The starting design is a 73-residue helical minibinder that rests its second and third helices against the small subunit of a bacterial 3-isopropylmalate dehydratase.

Target sequence: MILRGFSYKIGDDINTDYIISGRYKFSISDMKELAKHIMEDIDPAFYSRLKPGASFLVAGKNFGMGSSREQAPLVIKEAGIVGVVAKSFARIFYRNAINIGLPLIEADTTGIRENDELQIDLENGELRNLTQKTKMKINPLPPVMRKLLSDGGLVEHFKKYGGIKL

Starting binder sequence: EKLTRKETKKKMKKLEKKMKKIQKANKTASEKEKEKNFKDMVDVFHDAFGLARDSGNMDVLDEFFVEFLKAFQ

Computed backbone of the complex, before any changes:
Amino acid sequence: MILRGFSYKIGDDINTDYIISGRYKFSISDMKELAKHIMEDIDPAFYSRLKPGASFLVAGKNFGMGSSREQAPLVIKEAGIVGVVAKSFARIFYRNAINIGLPLIEADTTGIRENDELQIDLENGELRNLTQKTKMKINPLPPVMRKLLSDGGLVEHFKKYGGIKL
Amino acid sequence: EKLTRKETKKKMKKLEKKMKKIQKANKTASEKEKEKNFKDMVDVFHDAFGLARDSGNMDVLDEFFVEFLKAFQ
């Protein structure tokens, strides 16, 4: 499983309220419409600059901190972001991302620059920076986690193989 | 404190037992109970994932997952 895309570089301690503002909690129920407001408090042009299917969020420490809002990883996925690369992730955000099949990659993001093109091999545990012509080792995803991602997350996997109706 | 592989497997077997118990109850559950049981099974999976990750024994999660799928047969 190989992910490829361009870096959108952001900082440390990105709160779920920065990923998607709580002010839309009751006013926008359509995920496509909600995703248009992704990161807008940090960068009002963020959504319009994304390359759907070809963008990574690249962050520092503790990405997804704050409230346990399940909308945050959904908004990221719905906006067409192929994965998030960060030094670390908040525990509850990580869990919610697994539930909906958003790839999360722990790596030393210090040297990754805005608009660097990245190629990430999840099976072999390698991140290549194609722009800077560098590479680094990352923790490979175990087979079960790769299967969950390919099925669209833990929730979709349970629906497919668990026989549970929603 | 980091668990050994043996300790991780022992705790993982407790989680497998819990998963099988929920699934057995699910066979005769109402639709509302099935929804709750589904959320409980997701929680058990995340407990197993966290145990495997925190202990550095991620291969034990693959074994849990195989047993989990058998419990749906």

Binder helix 2 lays Phe38, Val42, Phe45 and Phe49 along a hydrophobic surface running from the target's Phe158 to its Tyr94. Beside them, Asp43, His46 and Arg53 make polar contacts with target Arg95, Asn99 and Glu106, respectively. Binder helix 3 covers the region around target Val144.

All structures and effects on binding described here come from computation, not experiment. Each step edits the baseline, the best design so far, and only edits that bring a predicted gain are carried forward.

Step 1 combines His46Tyr with Met58Arg and gives a predicted loss. In the baseline, binder His46 lies against target Arg95, Ile98 and Leu154 and hydrogen bonds to Asn99, while binder Met58 touches target Pro142. The variant cannot be placed reliably on the target. Either the larger ring or the new charge could be responsible.

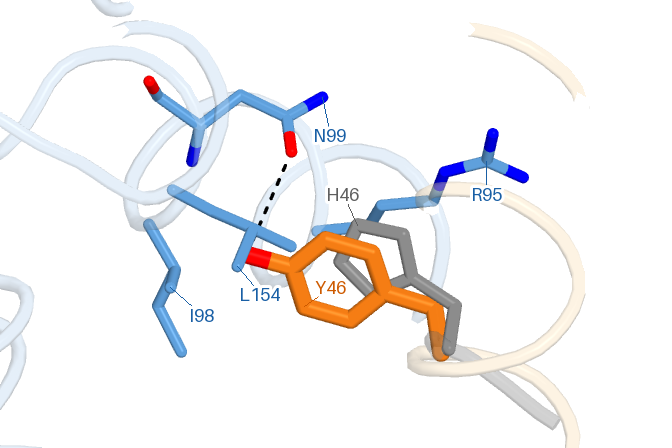
His46Tyr is shown with the old side chain gray, the new one orange, and target Arg95, Ile98, Asn99 and Leu154 blue. These views use one predicted model apiece and draw its polar contacts as dashes; the description keeps to bonds found in a majority of the models.

Step 2, Lys34Met with Phe38Asp, is also a predicted loss. Binder Lys34 has no lasting target partner, but Phe38 covers target Val155 and Phe158. No dependable binding arrangement emerges for the variant, plausibly because a carboxylate is costly to bury against these nonpolar side chains.

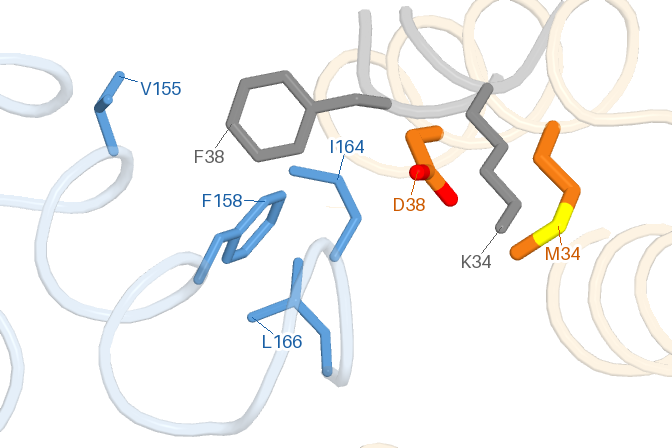
Phe38Asp and Lys34Met are shown with target Val155, Phe158, Ile164 and Leu166.

In step 3, Phe38Ala and Arg53Asn produce a predicted loss. Alanine removes the ring that covers target Val155 and Phe158, and neutral asparagine cannot reproduce the salt bridge to target Glu106. Both ends of the helix 2 interface may suffer, although the variant's placement is too uncertain to tell.

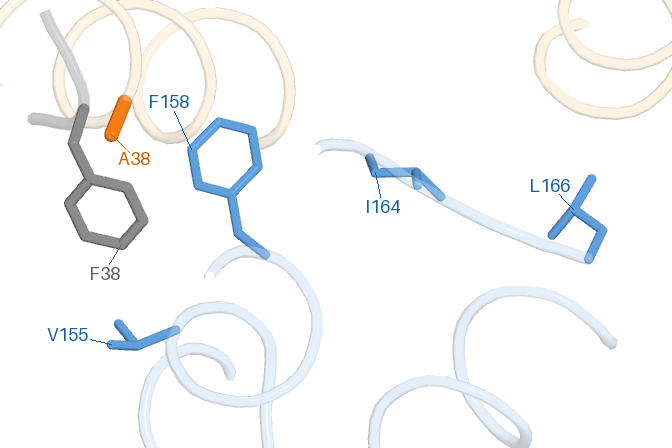
Phe38Ala is shown with target Val155, Phe158, Ile164 and Leu166.

Step 4 introduces Asp62Gln and Leu69His, for a predicted gain. On binder helix 3, Gln62 keeps the hydrogen bond to the backbone of target Val144 and adds packing against Pro143 and Val144. Binder Leu69 only grazes target His157, whereas His69 rests on target Lys165 and Leu166. Either new fit could help, and both edits enter the baseline.

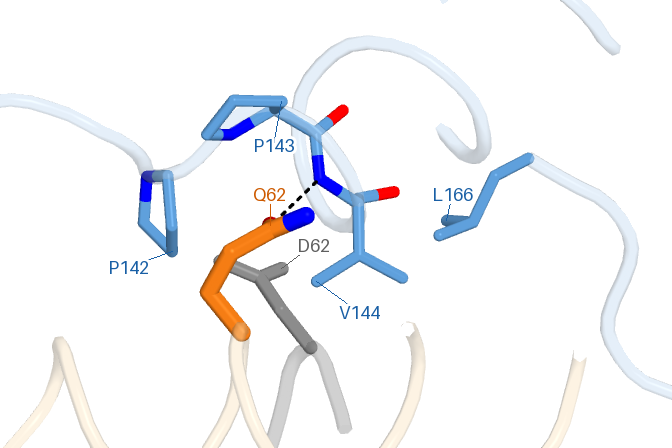
Asp62Gln is shown with target Pro142, Pro143, Val144 and Leu166.

Val42Met and Phe45Arg, in step 5, bring a large predicted loss. In the baseline, these helix 2 positions sit amid the target's hydrophobic patch, Val42 against Leu154 and Phe158, and Phe45 against Met145, Leu148, Leu154 and Ile164. The variant has no reliable placement. Burying arginine's charge there is a likely cause, though methionine may also crowd the site.

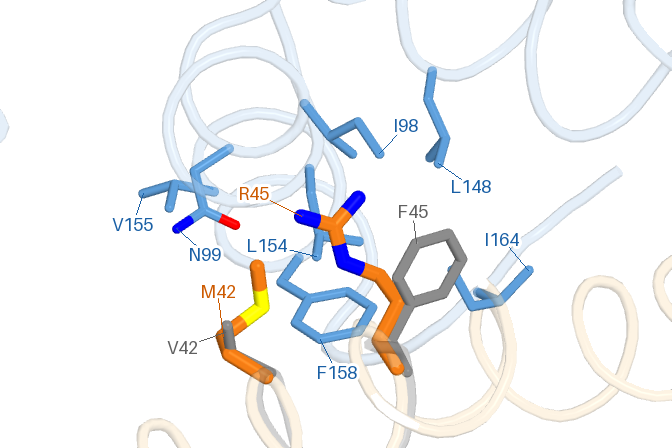
Phe45Arg and Val42Met are laid onto the earlier design's pose, with target Leu148, Leu154, Phe158 and Ile164.

Step 6 pairs Phe49Tyr with Arg53Glu, and the result is a predicted loss. Binder Tyr49 retains the ring's contacts with target Tyr94, Ile98 and Met145 and adds a hydrogen bond to Tyr94. Binder Glu53, however, loses target Tyr94 and Glu106, and binder Leu61 leaves target Val144 and Met145. Turning an attractive charge pair into a repulsive one may outweigh the new bond.

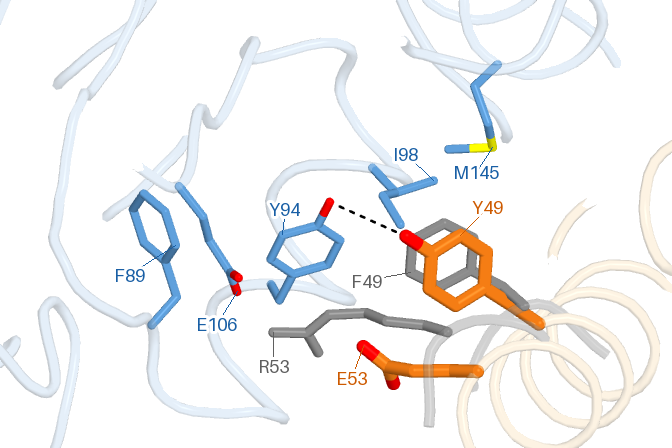
Phe49Tyr and Arg53Glu are shown with target Tyr94, Ile98, Glu106 and Met145.

With Val42Ala and Phe68Tyr, step 7 leaves predicted binding essentially unchanged. Binder Ala42 gives up target Leu154 but still reaches Phe158, and Tyr68 meets target Ile164 as phenylalanine does. Binder Phe38 trades target Val155 for Gly162. Both edited positions seem to allow some latitude, but the baseline stays as it is.

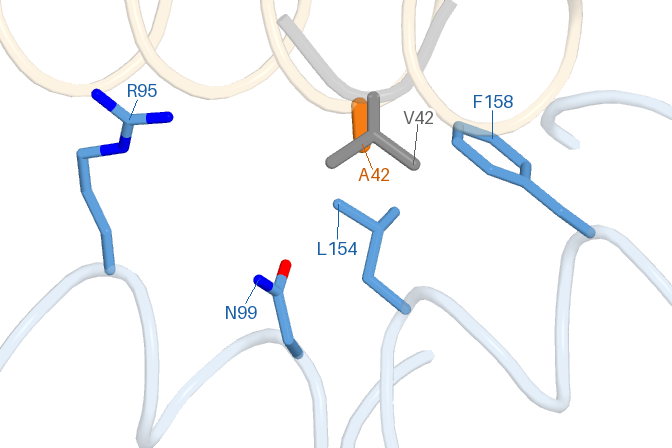
Val42Ala is shown with target Arg95, Asn99, Leu154 and Phe158.

Step 8 makes Phe49Val and Gln62Ala, at a predicted loss. Binder Val49 scarcely reaches target Tyr94, Ile98 and Met145, which the ring covers. Ala62 forfeits the packing and backbone hydrogen bond at target Val144, and binder Leu61 again disengages. The shorter side chains probably leave too much surface uncovered.

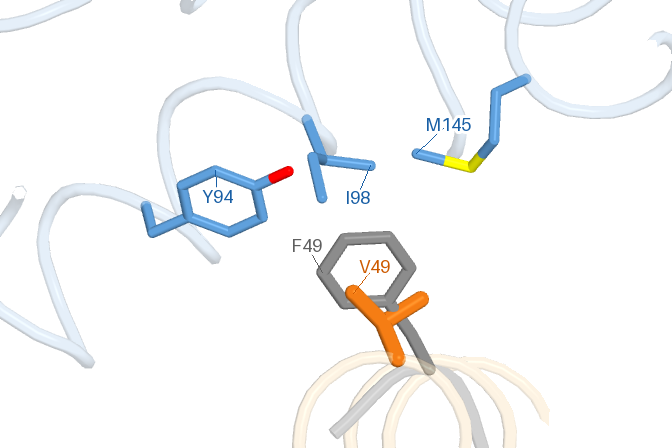
Phe49Val is shown with target Tyr94, Ile98 and Met145.

Step 9 makes the single edit Gly50Phe and yields a predicted gain. Glycine offers the target no lasting contact from this part of helix 2, whereas phenylalanine lies against target Arg91, Tyr94 and Arg95. An aromatic ring suits both tyrosine and the long, flat-ended side chain of arginine, and replacing glycine may also steady the helix. Phe50 joins the baseline.

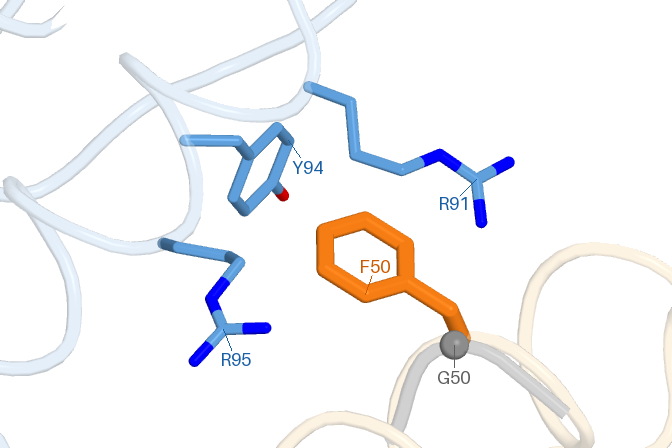
Gly50Phe is shown with target Arg91, Tyr94 and Arg95.

From Met41Asn and His46Asp in step 10 comes a large predicted loss. In the baseline, binder Met41 rests on target Phe158, and His46 combines packing with its hydrogen bond to target Asn99. Short, strongly polar replacements presumably suit these partly nonpolar surroundings poorly, but the variant gives no trustworthy complex to inspect.

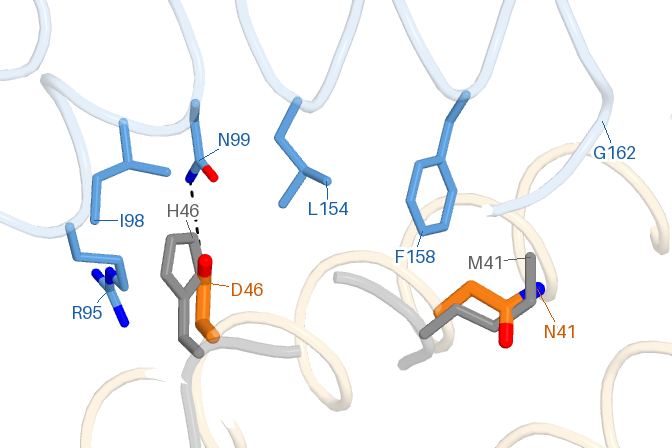
His46Asp and Met41Asn are shown with target Arg95, Ile98, Asn99, Leu154 and Phe158.

Step 11, His46Tyr with Phe65Asp, gives a large predicted loss as well. Binder Tyr46 keeps histidine's partners and adds a hydrogen bond to the backbone of target Arg95. Asp65 abandons the ring's packing on target Val144 and Ile164. The binder shifts, with its Phe38 losing target Val155 and Lys159 and its Phe45 losing target Met145. The contacts suggest a misplaced charge at position 65, without clearing the tyrosine.

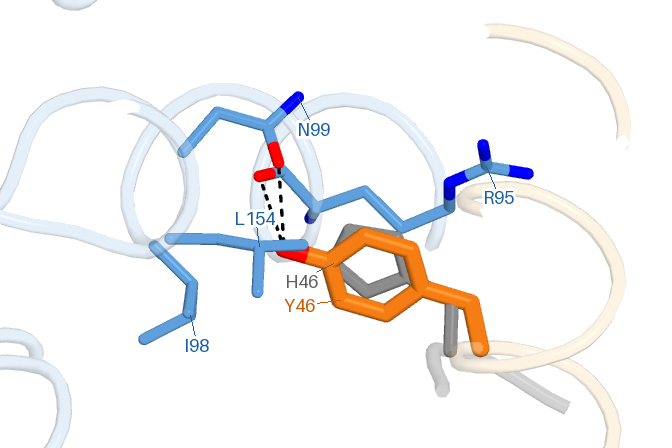
His46Tyr is shown with target Arg95, Ile98, Asn99 and Leu154.

In step 12, Phe38Leu and Phe65Ala produce a large predicted gain. Binder Leu38 holds target Phe158 and Lys159 while releasing Val155, and Ala65 keeps target Val144 while exchanging Ile164 for Leu166. Binder Phe45 now reaches target Val144 and Phe158, and Met41 reaches target Gly162, although binder Asp43 loses its salt bridge and His46 some packing. Smaller nonpolar side chains may let the helices settle more snugly around their own Phe45. Both edits are kept.

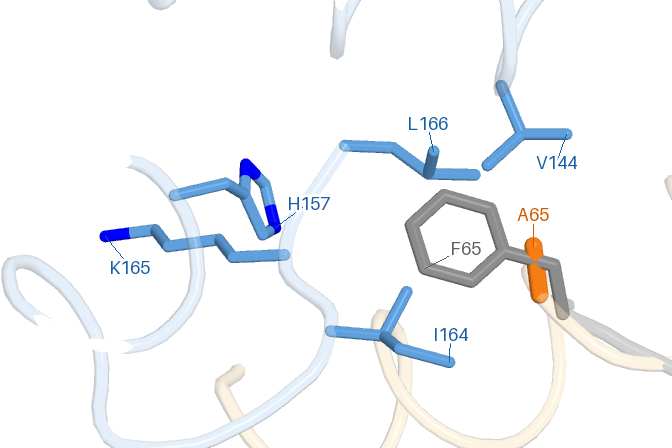
Phe65Ala is shown with target Val144, Ile164 and Leu166.

Arg53Met and Leu61Lys follow in step 13, with a large predicted loss. Binder Met53 keeps neither the packing on target Tyr94 nor the salt bridge to Glu106, and Lys61 lets go of target Val144 and Met145. Binder Asp43 and His46 recover contacts, but Phe45 and Met58 lose some. The likely trouble is removing charge where the target complements it and adding charge where the target is nonpolar.

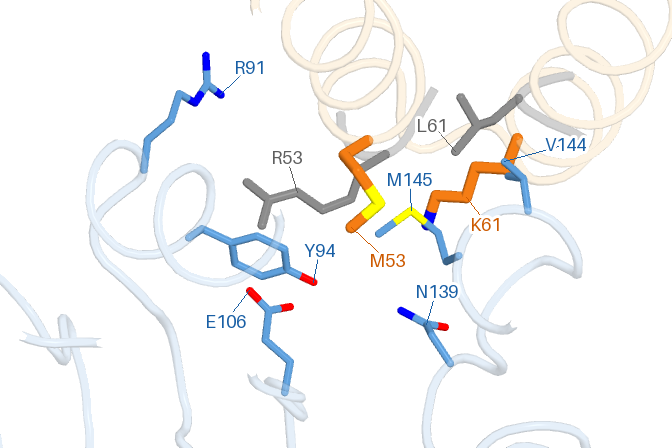
Arg53Met and Leu61Lys are shown with target Tyr94, Glu106, Val144 and Met145.

Step 14 combines Phe68Ala with Phe72Asn for a predicted gain. Near the end of binder helix 3, Ala68 still touches target Ile164. Asn72 exchanges the ring's broad packing on the target's C-terminal loop for hydrogen bonds to the backbone of Tyr161 and Ile164, while staying against Gly163. Binder helix 1 also engages, with Met19 on target Phe158 and Ile164, and Gln23 bonding to the latter's backbone. Removing bulk may let the loop nestle closer, and the pair enters the baseline.

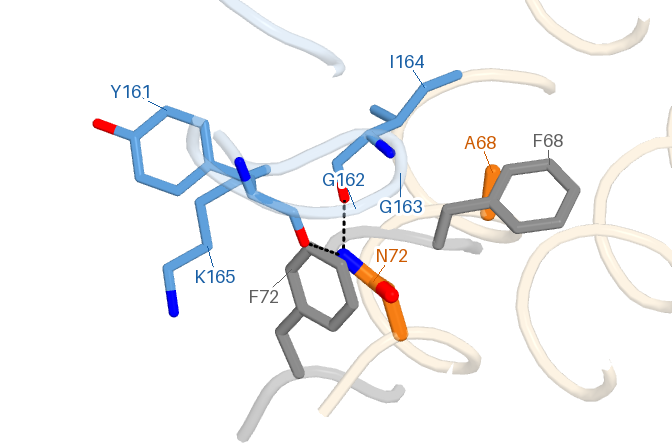
Phe72Asn and Phe68Ala are shown with target Tyr161 through Lys165.

Phe45Leu and His46Phe make step 15 a predicted loss. Binder Leu45 retains target Leu154 and Phe158 but no longer reaches Val144, Met145, Leu148 or Ile164. Binder Phe46 packs more widely than histidine yet lacks its hydrogen bonds to target Arg95 and Asn99. Hydrophobicity alone appears insufficient here, since reach and polar pairing may both matter.

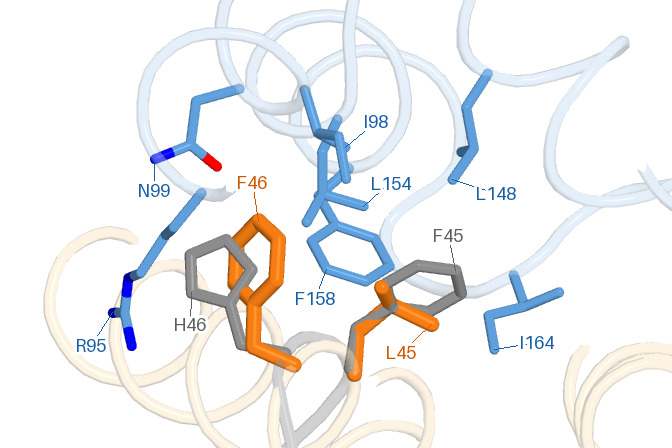
Phe45Leu and His46Phe are shown with target Arg95, Asn99, Leu148, Leu154 and Phe158.

Step 16, Gln73Asp, brings no appreciable predicted change and is not kept. The binder's terminal glutamine only brushes target Lys165, whereas aspartate forms a salt bridge with it. An ion pair between chain ends may be worth little because water competes for both charges.

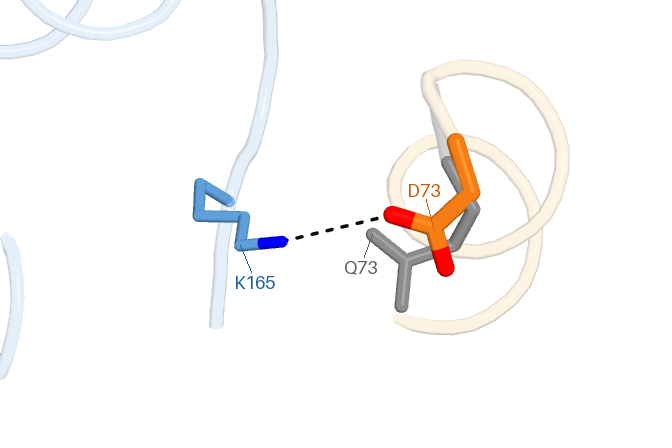
Gln73Asp is shown with target Lys165.

In step 17, Phe49His and His69Ser leave predicted binding about level. Binder His49 holds target Tyr94 and Met145 but not Ile98. Ser69 preserves the hydrogen bond to the backbone of target Leu166 while trading Lys165 for Ile164. Binder Asp43 and His46 regain contacts, so small changes may cancel. The baseline stands.

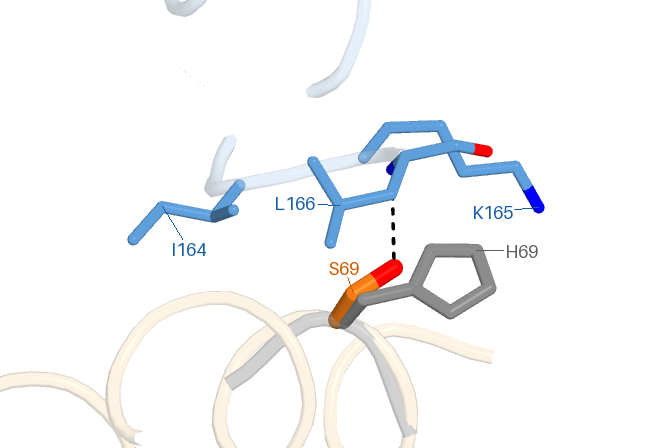
His69Ser is shown with target Ile164, Lys165 and Leu166.

Step 18 pairs Met19Leu with Gln23Tyr, for neither a clear predicted gain nor a loss. On binder helix 1, Leu19 leaves target Phe158 and only skims Ile164, while Tyr23 maintains glutamine's contacts with target Gly163 and the Ile164 backbone. Binder Asn26, Met41 and Phe64 also lose contacts with that loop, so the contacts do not readily explain the even outcome. Neither edit is kept.

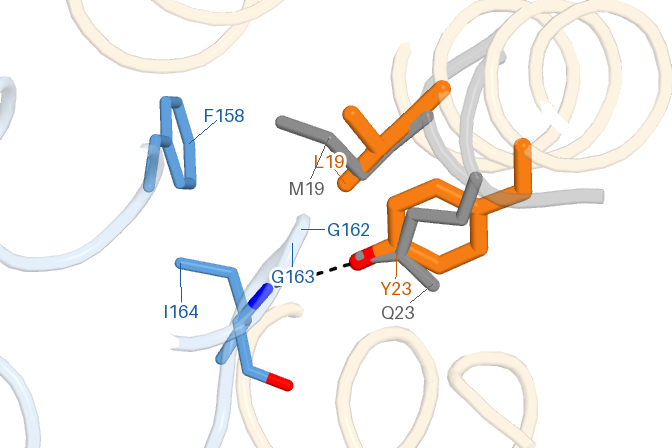
Gln23Tyr and Met19Leu are shown with target Phe158, Gly162, Gly163 and Ile164.

The best design overall is the baseline set in step 14, a large predicted gain over the start with a confidently modelled interface. It carries Phe38Leu, Gly50Phe, Asp62Gln, Phe65Ala, Phe68Ala, Leu69His and Phe72Asn.

Final binder sequence: EKLTRKETKKKMKKLEKKMKKIQKANKTASEKEKEKNLKDMVDVFHDAFFLARDSGNMDVLQEFAVEAHKANQ

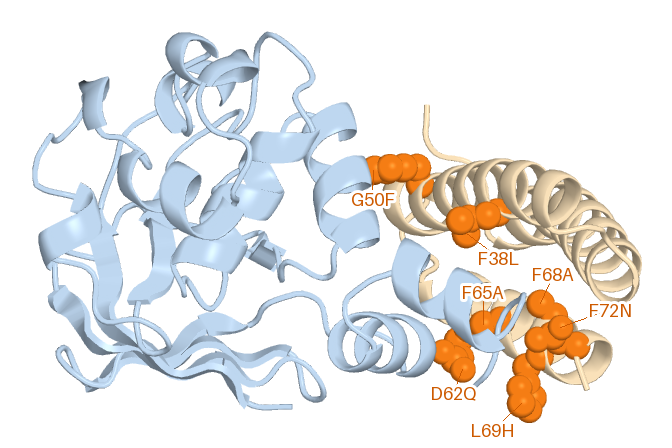
The final complex shows the target in pale blue and the binder in pale orange, with side chains that differ from the start as orange spheres.

Against this target, the predictions favor a nonpolar center built on binder Phe45, with Leu38, Met41 and Leu61 helping to cover the target surface from Val144 to Phe158. Toward target Tyr94, they favor rings at binder positions 49 and 50. They also favor keeping binder His46 to hydrogen bond with target Asn99, and Arg53 to pair with target Glu106. Along binder helix 3, the preferred pattern is small side chains at 65 and 68, with neutral polar ones at 62, 69 and 72 that bond to the backbone of the target's loops. Among these preferences only Phe50 is isolated by a single edit, and the rest are inferred from pairs.

The predictions disfavor charge at binder positions 38, 45, 61 and 65, smaller aliphatic replacements for the rings at 45 and 49, and the tested substitutes for His46 and Arg53. An extra salt bridge at the binder's tip offers little. Bulk is expected to help where it covers open target surface, as at position 50, while the target's C-terminal loop appears to need room and partners for its backbone.